Q: The target is a bacterial putative transmembrane protein: MRLSRSFPRCIPALLLAVWLPDAAATEEAPEPALRAVLFYNFLKFADLPANGSSDQVLNICVAARDPELLTAMGRLRERPLRSRRLAVRAYEAAADCDAIYVESRARWQAIVNGAGAPGALTVGAYAGFVDDGGIIELSFDRDRSRFDINLVAARQAGIRLYPQLLRLARRLID

The starting binder is a nanobody, numbered sequentially: QVQLVESGGGLVQVGGSLRLSCVVSGSISSLSIMGWYRQAPGKRREMVADIISGGSTDYAGSVKGRFTISRDNAKKTSYLQMNNVKPEDTGVYYCRLLSFRSYWGQGTQVTVSS

A model of the two together, with the target as the first chain:
């Protein structure tokens, strides 16, 4: 008998207790946790240029009001990316952002009409974001996550997106 | 349906080595990230290492230089080679597959004894 832990009844109970600290298990993650996970994926499949940040930190800016989304995005601080720490904060004008998550058209318009998003990977979760000059548009359709990519905007920002990501885009603006 | 099965956990002496494996059943996207996370008693689950399908890796600072993640895309398997283990490496190690959804294994216990 190799470890007296051959009975799943102890392990499943402990795993369930461990897995539910943020109310939504990752197997059935709610919309905010799924958005954070997908945003992290886009960071992993992109080369981001230095943009006023140090070589040790990536500045992740969140242009959203939803507290659950801010909490979910804040968990990204626990994950390094190519030897850099992720510093996650609410978007503020004139911030040095290496990536910006944008919840609404109104927030994107405020960014565009202000300092803009020079050199930043921009990801928006509203319909038409890529047509508004954003780089990656997330959409959630019941059981599926889909995304569109604006390659013109990506090139203008100096952002290289990896082929693995491009192959799965629903729509590419080139 | 995607399932993840970890193996290779157990008891290891300080300074020793252990290799964890995670096999994925089901289809894997080219946009997949395979990873290892761990949870010590009373602590939050933390990232240990991950690797994208193209081979690029990231490590937690506490394990960098001691642990190595790799993946075999044909076998749909990730490996965590743990060298020079320390008491603080004790915990339940979970493999993760991240694509358009996040999938977790059941976890495997690693115990570092002095």
């Amino acid at each position: 008998m190799r470890l007296s832990r051959s009975f799943p009844r102890c392990i499943p109970a402990l795993l369930l207790a461990v897995w539910l600290p943020d109310a939504a298990a990752t197997e059935e993650a709610p919309e905010p946790a799924l958005r954070a996970v997908l945003f992290y994926n886009f960071l992993k499949f992109a080369d981001l240029p230095a943009n006023g940040s140090s070589d040790q930190v990536l500045n992740i800016c969140v242009a959203a009001r939803d507290p659950e989304l801010l909490t979910a995005m804040g968990r990204l601080r626990e994950r390094p990316l190519r030897s850099r720490r992720l510093a996650v904060r609410a978007y503020e004008a004139a911030a040095d952002c290496d990536a910006i998550y944008v919840e609404s058209r109104a927030r994107w318009q405020a960014i565009v009409n202000g300092a803009g998003a020079p050199g930043a990977l921009t990801v928006g979760a509203y319909a038409g974001f890529v047509d508004d000059g954003g780089i990656i548009e997330l959409s959630f359709d019941r059981d599926r996550s889909r995304f569109d990519i604006n390659l013109v905007a990506a090139r203008q920002a100096g952002i290289r997106l990896y082929p693995q990501l491009l192959r799965l885009a629903r729509r590419l603006i080139d | 349906q995607v399932q993840l099965v970890e193996s290779g956990g157990g008891l290891v002496q300080v300074g020793g080595s252990l290799r964890l494996s995670c096999v994925v059943s089901g289809s894997i996207s080219s946009l997949s990230i395979m990873g290892w996370y761990r949870q010590a008693p009373g602590k939050r689950r933390e990232m240990v290492a991950d690797i994208i399908s193209g081979g690029s890796t990231d490590y937690a600072g506490s394990v960098k230089g001691r642990f190595t993640i790799s993946r075999d895309n044909a076998k749909k398997t990730s490996y965590l080679q743990m060298n020079n283990v320390k008491p603080e490496d004790t915990g339940v190690y979970y493999c993760r597959l991240l694509s358009f959804r996040s999938y977790w294994g059941q976890g495997t216990q690693v115990t570092v004894s002095s």

A: All structures and outcomes here are a model's predictions, not measurements, and real binding may differ.

Q: In the binder, leucine 31 goes to isoleucine, isoleucine 33 to glutamate and aspartate 58 to phenylalanine. Leu31 touches target Phe45, Phe147, Leu165 and Leu168; Ile33 meets target Asn41, Lys44 and Phe45; Asp58 salt-bridges that lysine. Gain, loss, or wash?

A: A predicted loss, with no reliable placement on the target. Removing a salt bridge and disturbing nonpolar contacts could both hurt, but the mutations cannot be judged separately.

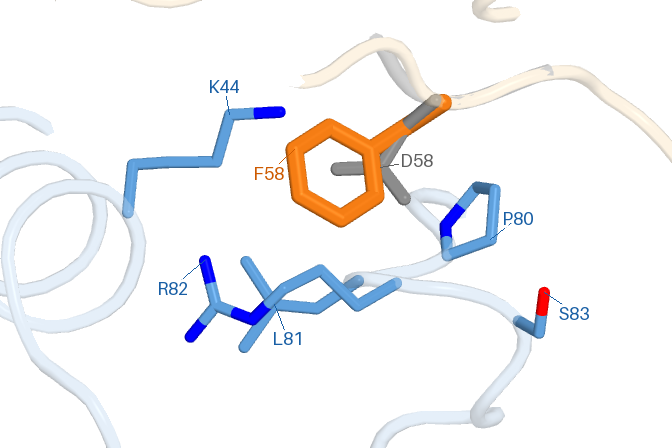
Aspartate 58 to phenylalanine is overlaid on the earlier pose, old side chain gray and new orange, with target residues including Lys44 and Leu81 blue. The close-ups each come from a single predicted structure, whose polar contacts are dashed; the discussion ignores those that don't recur across predictions.

Q: Binder Asp50 also pairs with target Lys44. True or false: aspartate 50 to threonine would outperform the baseline.

A: False, it is expected to underperform. No dependable pose emerges, perhaps because neutral threonine cannot replace the charge pairing.

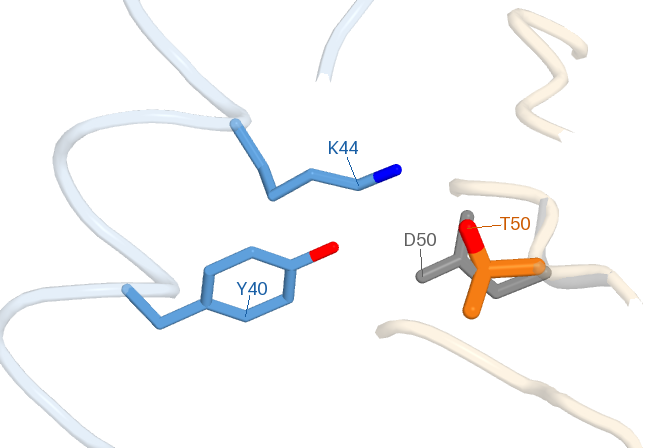
Aspartate 50 to threonine, overlaid on the earlier pose, appears with target Tyr40 and Lys44.

Q: The backbone of binder Ser99 hydrogen-bonds to target Asn41. Any binding benefit from serine 99 to asparagine?

A: No predicted benefit, no harm, so serine stays. Asparagine makes no lasting contact, suggesting that this bond is dispensable.

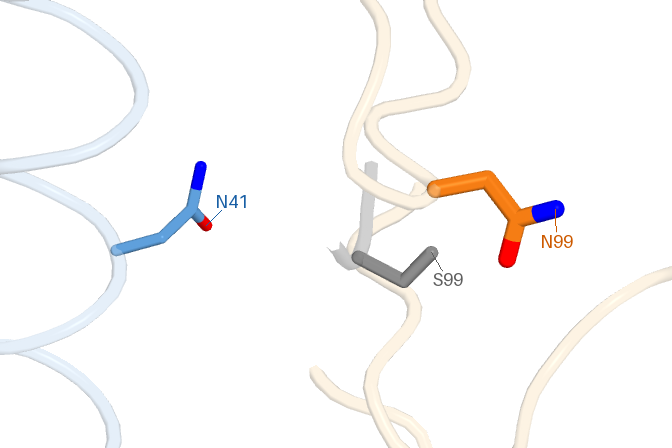
Serine 99 to asparagine appears with target Asn41.

Q: Binder Ser30 grazes target Phe45, Gln164, Arg167 and Leu168. With serine 30 to glycine, does the mutant hold on as well as before?

A: No, it is predicted to hold less well, and its placement becomes uncertain. Such light contacts hardly explain that; glycine may loosen this loop, CDR1.

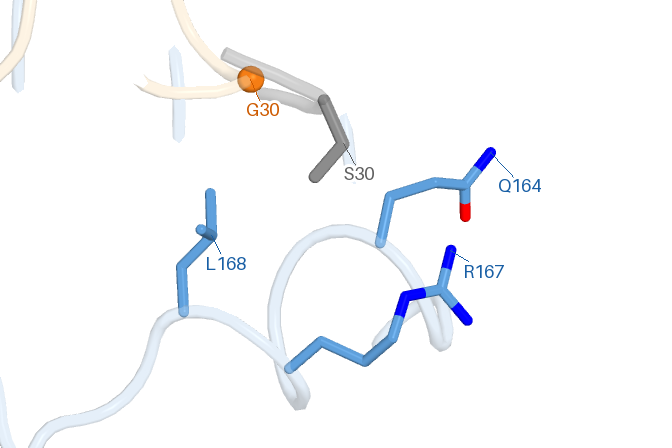
Serine 30 to glycine appears with target Gln164, Arg167 and Leu168.

Q: Binder Leu98 rests against target Val37 and Asn41. Quick check on leucine 98 to glutamine: gain, loss, or wash?

A: A large predicted gain, making this the baseline. Glutamine keeps the Val37 contact and hydrogen-bonds to target Asn41 and Arg79. Its amide probably satisfies polar groups that leucine cannot. Elsewhere, binder Arg101 now meets target Glu28.

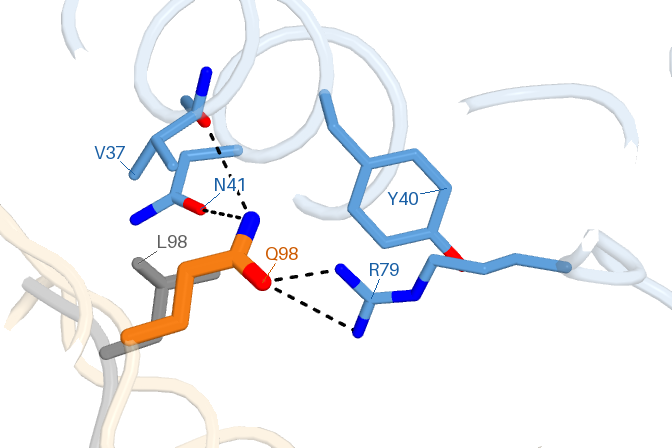
Leucine 98 to glutamine appears with target Val37, Asn41 and Arg79.

Q: Take threonine 57 to alanine, arginine 96 to alanine and arginine 101 to glycine. Binder Thr57 has no stable contact, Arg96 lies near target Arg79, and Arg101 salt-bridges target Glu28. True or false: this mutant would beat the baseline.

A: True, by prediction, and all three carry forward. Neither alanine makes lasting contact, and glycine just brushes target Leu34. Binder Asp50 gains a hydrogen bond to target Tyr40, while bonds to target Asn41 disappear. Relieving repulsion from Arg79 may outweigh the losses, though no mutant isolates that effect.

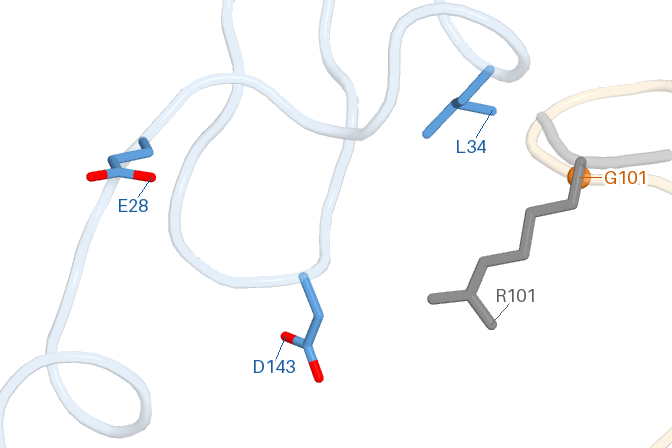
Arginine 101 to glycine appears with target Glu28 and Leu34.

Q: Binder Asp50 now engages target Tyr40, Lys44 and Arg79; Ile52 lies against target Lys44, Phe45 and Tyr162; Ser53 skims target Phe45 and Gln164. Any benefit from aspartate 50 to alanine, isoleucine 52 to aspartate and serine 53 to glycine?

A: None. Together they are a severe predicted liability, leaving no trustworthy pose. Lost salt bridges and a charge beside aromatic rings are both plausible causes.

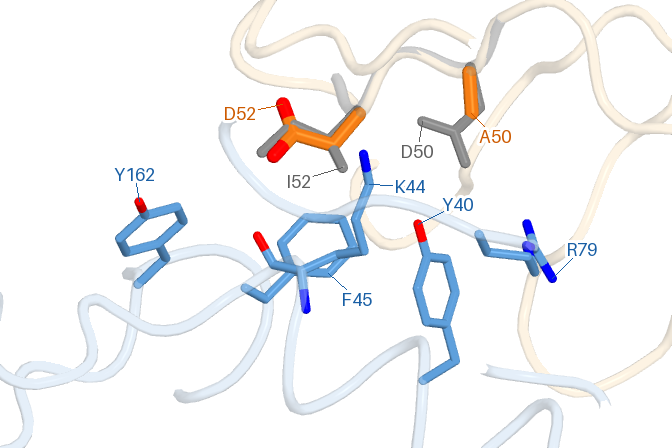
Isoleucine 52 to aspartate and aspartate 50 to alanine, overlaid on the earlier pose, appear with target Lys44, Phe45 and Arg79.

Q: With only isoleucine 52 to leucine, at that same patch, does the binder hold on as well?

A: No, its modelled hold is far weaker. Leucine touches the same target residues, although binder Asp50 loses its bond to target Tyr40. The contacts barely explain so large a drop; isoleucine's branching may fit better.

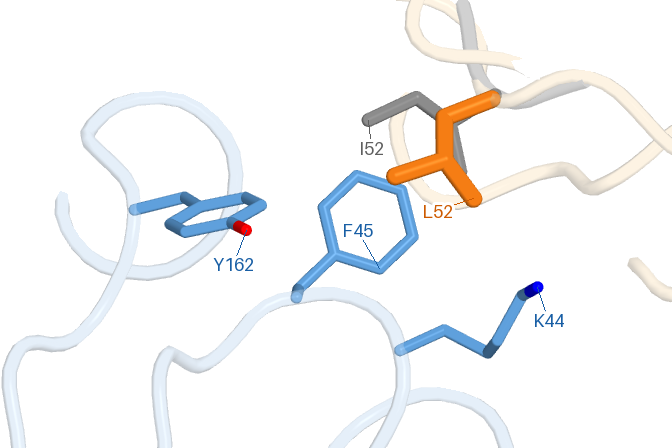
Isoleucine 52 to leucine appears with target Lys44, Phe45 and Tyr162, the old binder overlaid on the new pose.

Q: Binder Leu31 sits among target Phe45, Phe147, Leu165 and Leu168. Leucine 31 to tryptophan: gain, loss, or wash?

A: A predicted gain, and it joins the baseline. Tryptophan keeps those contacts and reaches target Leu38, Asn41 and Phe42, while its backbone hydrogen-bonds to Asn41. The broad ring likely fills a hydrophobic pocket that leucine only partly occupies.

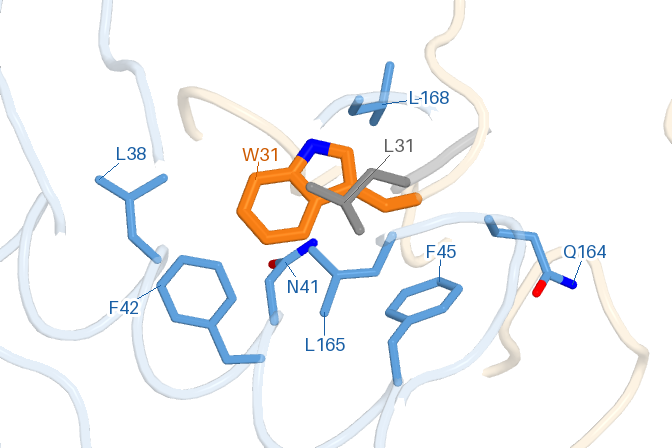
Leucine 31 to tryptophan appears with target Leu38, Phe42, Phe45 and Leu165.

Q: Consider serine 53 to proline, phenylalanine 100 to leucine and serine 102 to glycine. Binder Phe100 presses against target Ser145, Phe147 and Leu168; Ser53 grazes target Phe45 and Gln164, and Ser102 target Val37. True or false: this mutant would bind better.

A: False, it is computed to do far worse. Proline rests on Phe45, but leucine retains only Ser145 and glycine has no persistent contact. Binder Trp31 and Ser30 also lose hydrogen bonds. Lost aromatic packing or altered loop shapes could be responsible.

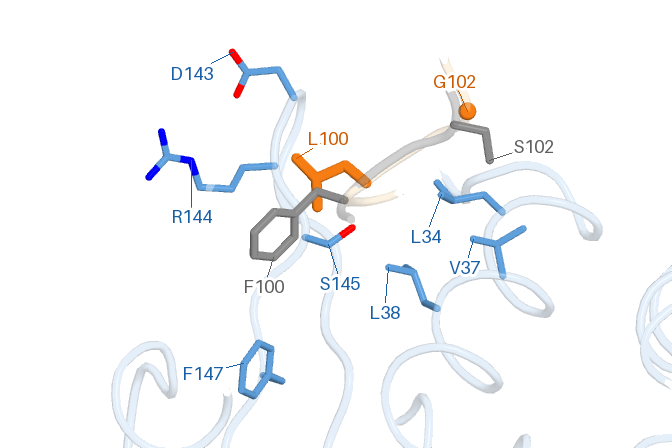
Phenylalanine 100 to leucine and serine 102 to glycine appear with target Val37, Ser145 and Phe147.

Q: Binder Ile33 contacts target Tyr40, Asn41 and Lys44, while Ser29 brushes target Leu168 and Ser102 target Val37. Any benefit from serine 29 to aspartate, isoleucine 33 to proline and serine 102 to threonine?

A: None. Predicted binding falls sharply, with no convincing pose. Proline might distort the loop carrying binder Trp31, but this mutant alone cannot show that.

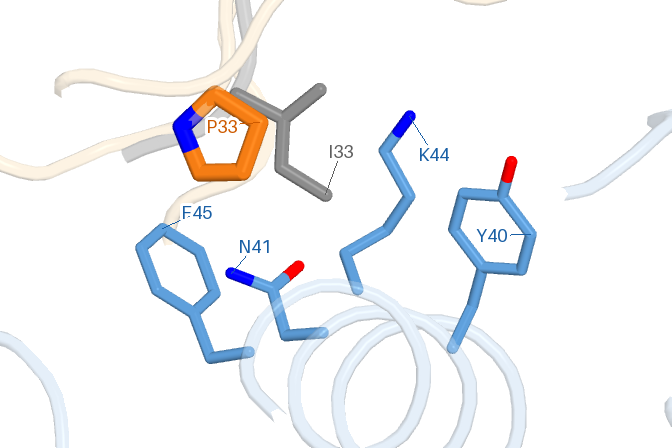
Isoleucine 33 to proline, overlaid on the earlier pose, appears with target Tyr40, Asn41 and Lys44.

Q: With serine 102 to threonine alone, beside target Val37, does the binder hold on as well?

A: Yes, about as well in the prediction, so the baseline stands. Threonine still only grazes Val37, and binder Gln98 regains its bond to target Asn41. The previous loss therefore probably involves binder position 29, 33 or both.

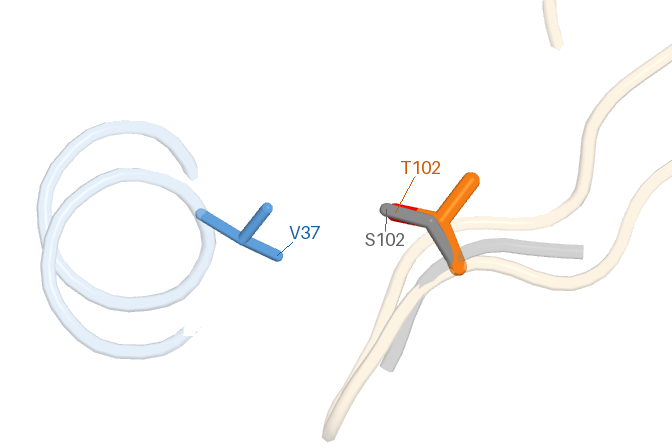
Serine 102 to threonine appears with target Val37.

Q: Binder Ser32 skims target Phe45, Ile52 meets target Lys44, Phe45 and Tyr162, and Gln98 engages target Val37 and Arg79. Serine 32 to phenylalanine, isoleucine 52 to glutamine and glutamine 98 to tryptophan: gain, loss, or wash?

A: A large predicted loss, without a reliable pose. The bulky rings may crowd the interface, while useful packing and hydrogen bonding may be lost. No single mutation can take the blame.

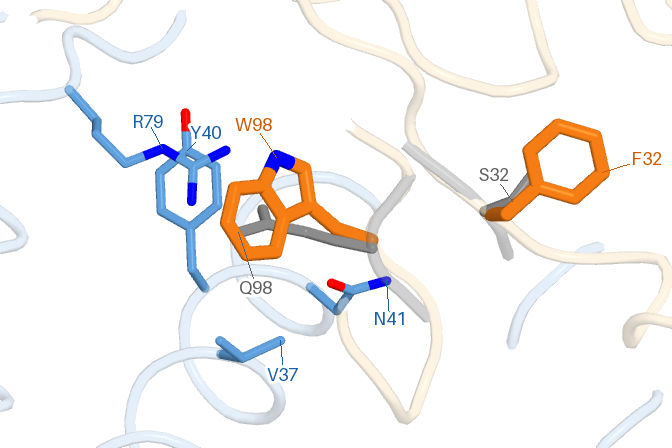
Glutamine 98 to tryptophan and serine 32 to phenylalanine, overlaid on the earlier pose, appear with target Val37 and Arg79.

Q: Binder Gly54 lightly touches target Gln164. True or false: glycine 54 to glutamine would outperform the baseline.

A: False, the two are predicted roughly to tie, and glycine stays. Glutamine leans on target Tyr162 and hydrogen-bonds to Gln164, but immobilizing a flexible side chain may cancel that benefit.

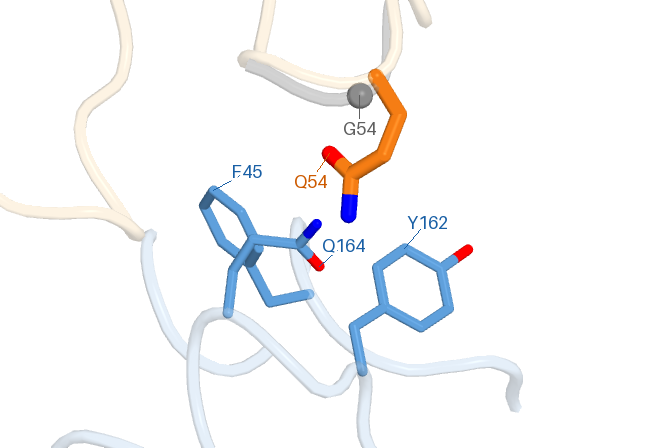
Glycine 54 to glutamine appears with target Tyr162 and Gln164.

Q: Binder Asp58 salt-bridges target Lys44, touches target Pro80 and Leu81, and hydrogen-bonds to the target backbone at Arg82. Any benefit from aspartate 58 to glutamine?

A: None, it is a major predicted liability. The binder adopts a different pose, with glutamine against target Arg75. The aspartate's interactions probably anchor the baseline orientation.

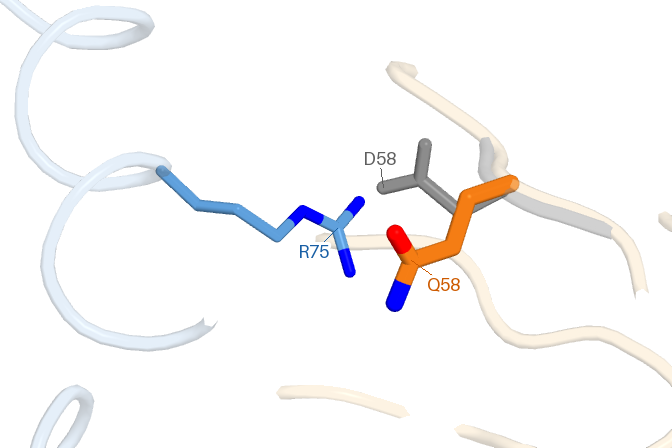
Aspartate 58 to glutamine appears with target Arg75, the old binder overlaid on the new pose.

Q: Aspartate 58 to glutamate lengthens that same partner of target Lys44. Does the mutant hold on as well?

A: No, it is expected to hold less well. Glutamate touches target Leu81 and Arg82 and bonds to the target backbone at Arg82 and Ser83, but the Lys44 salt bridge is gone. Length apparently matters alongside charge.

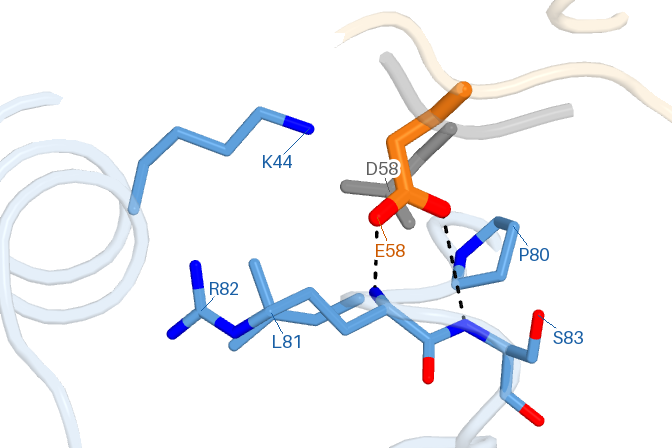
Aspartate 58 to glutamate appears with target Lys44, Arg82 and Ser83.

Q: Binder Ile52 meets target Lys44, Phe45 and Tyr162, Tyr59 brushes target Pro80, and Phe100 contacts target Ser145, Phe147 and Leu168. Isoleucine 52 to phenylalanine, tyrosine 59 to leucine and phenylalanine 100 to aspartate: gain, loss, or wash?

A: A heavy predicted loss, with the placement unresolved. Aspartate would bring charge to a largely nonpolar surface, and phenylalanine may be too bulky, though their effects are entangled.

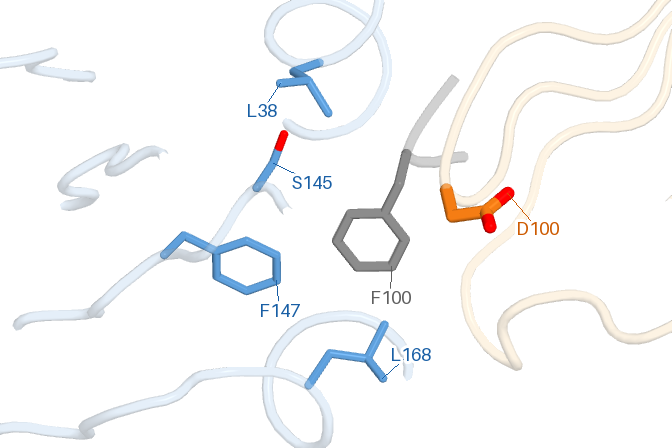
Phenylalanine 100 to aspartate, overlaid on the earlier pose, appears with target Ser145, Phe147 and Leu168.

Q: Binder Ser32 only grazes target Phe45. True or false: serine 32 to leucine would beat the baseline.

A: False, it is predicted to fall far behind. Leucine reaches target Phe45, Gln164 and Leu168, but the pose shifts: binder Trp31 loses target Leu38, and binder Ser30 loses Gln164. The added bulk seems to displace better contacts.

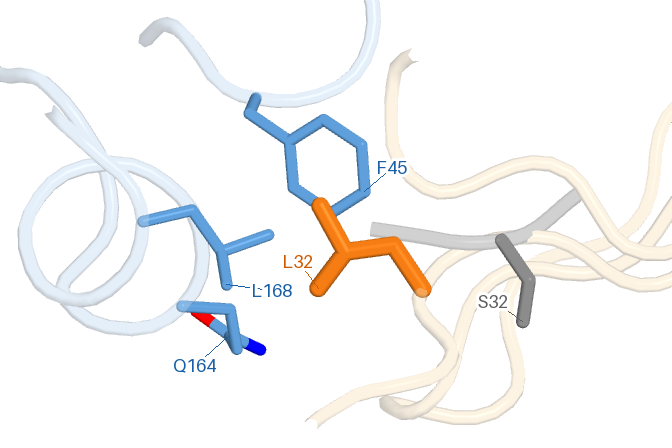
Serine 32 to leucine appears with target Phe45, Gln164 and Leu168.

Q: Which design comes out best overall?

A: The one combining leucine 31 to tryptophan, threonine 57 to alanine, arginine 96 to alanine, leucine 98 to glutamine and arginine 101 to glycine. Its interface is confidently modelled, and its predicted binding is far better than at the start.

Its sequence is: QVQLVESGGGLVQVGGSLRLSCVVSGSISSWSIMGWYRQAPGKRREMVADIISGGSADYAGSVKGRFTISRDNAKKTSYLQMNNVKPEDTGVYYCALQSFGSYWGQGTQVTVSS

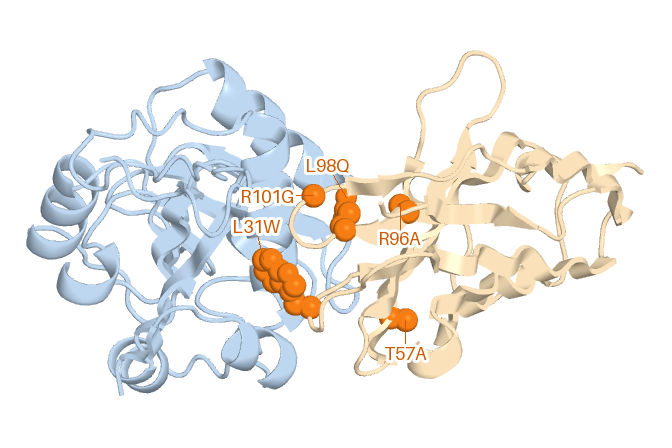
The final complex shows the target pale blue and the binder pale orange, with changed side chains as orange spheres.

Q: What does this target want from a binder?

A: The predictions favor aromatic side chains on its hydrophobic surface: binder Trp31 among target Leu38, Phe42, Phe45, Phe147, Leu165 and Leu168, probably supported by binder Phe100. They also favor isoleucine at binder position 52, against target Phe45 and Tyr162, and less certainly at 33.

Around target Lys44 and Arg79, they favor short acids at binder positions 50 and 58, a hydrogen-bonding glutamine at 98, and possibly no positive charge at 96. They disfavor bulk at binder position 32, glycine at 30, neutralizing either aspartate, and even the conservative choices of leucine at 52 and glutamate at 58.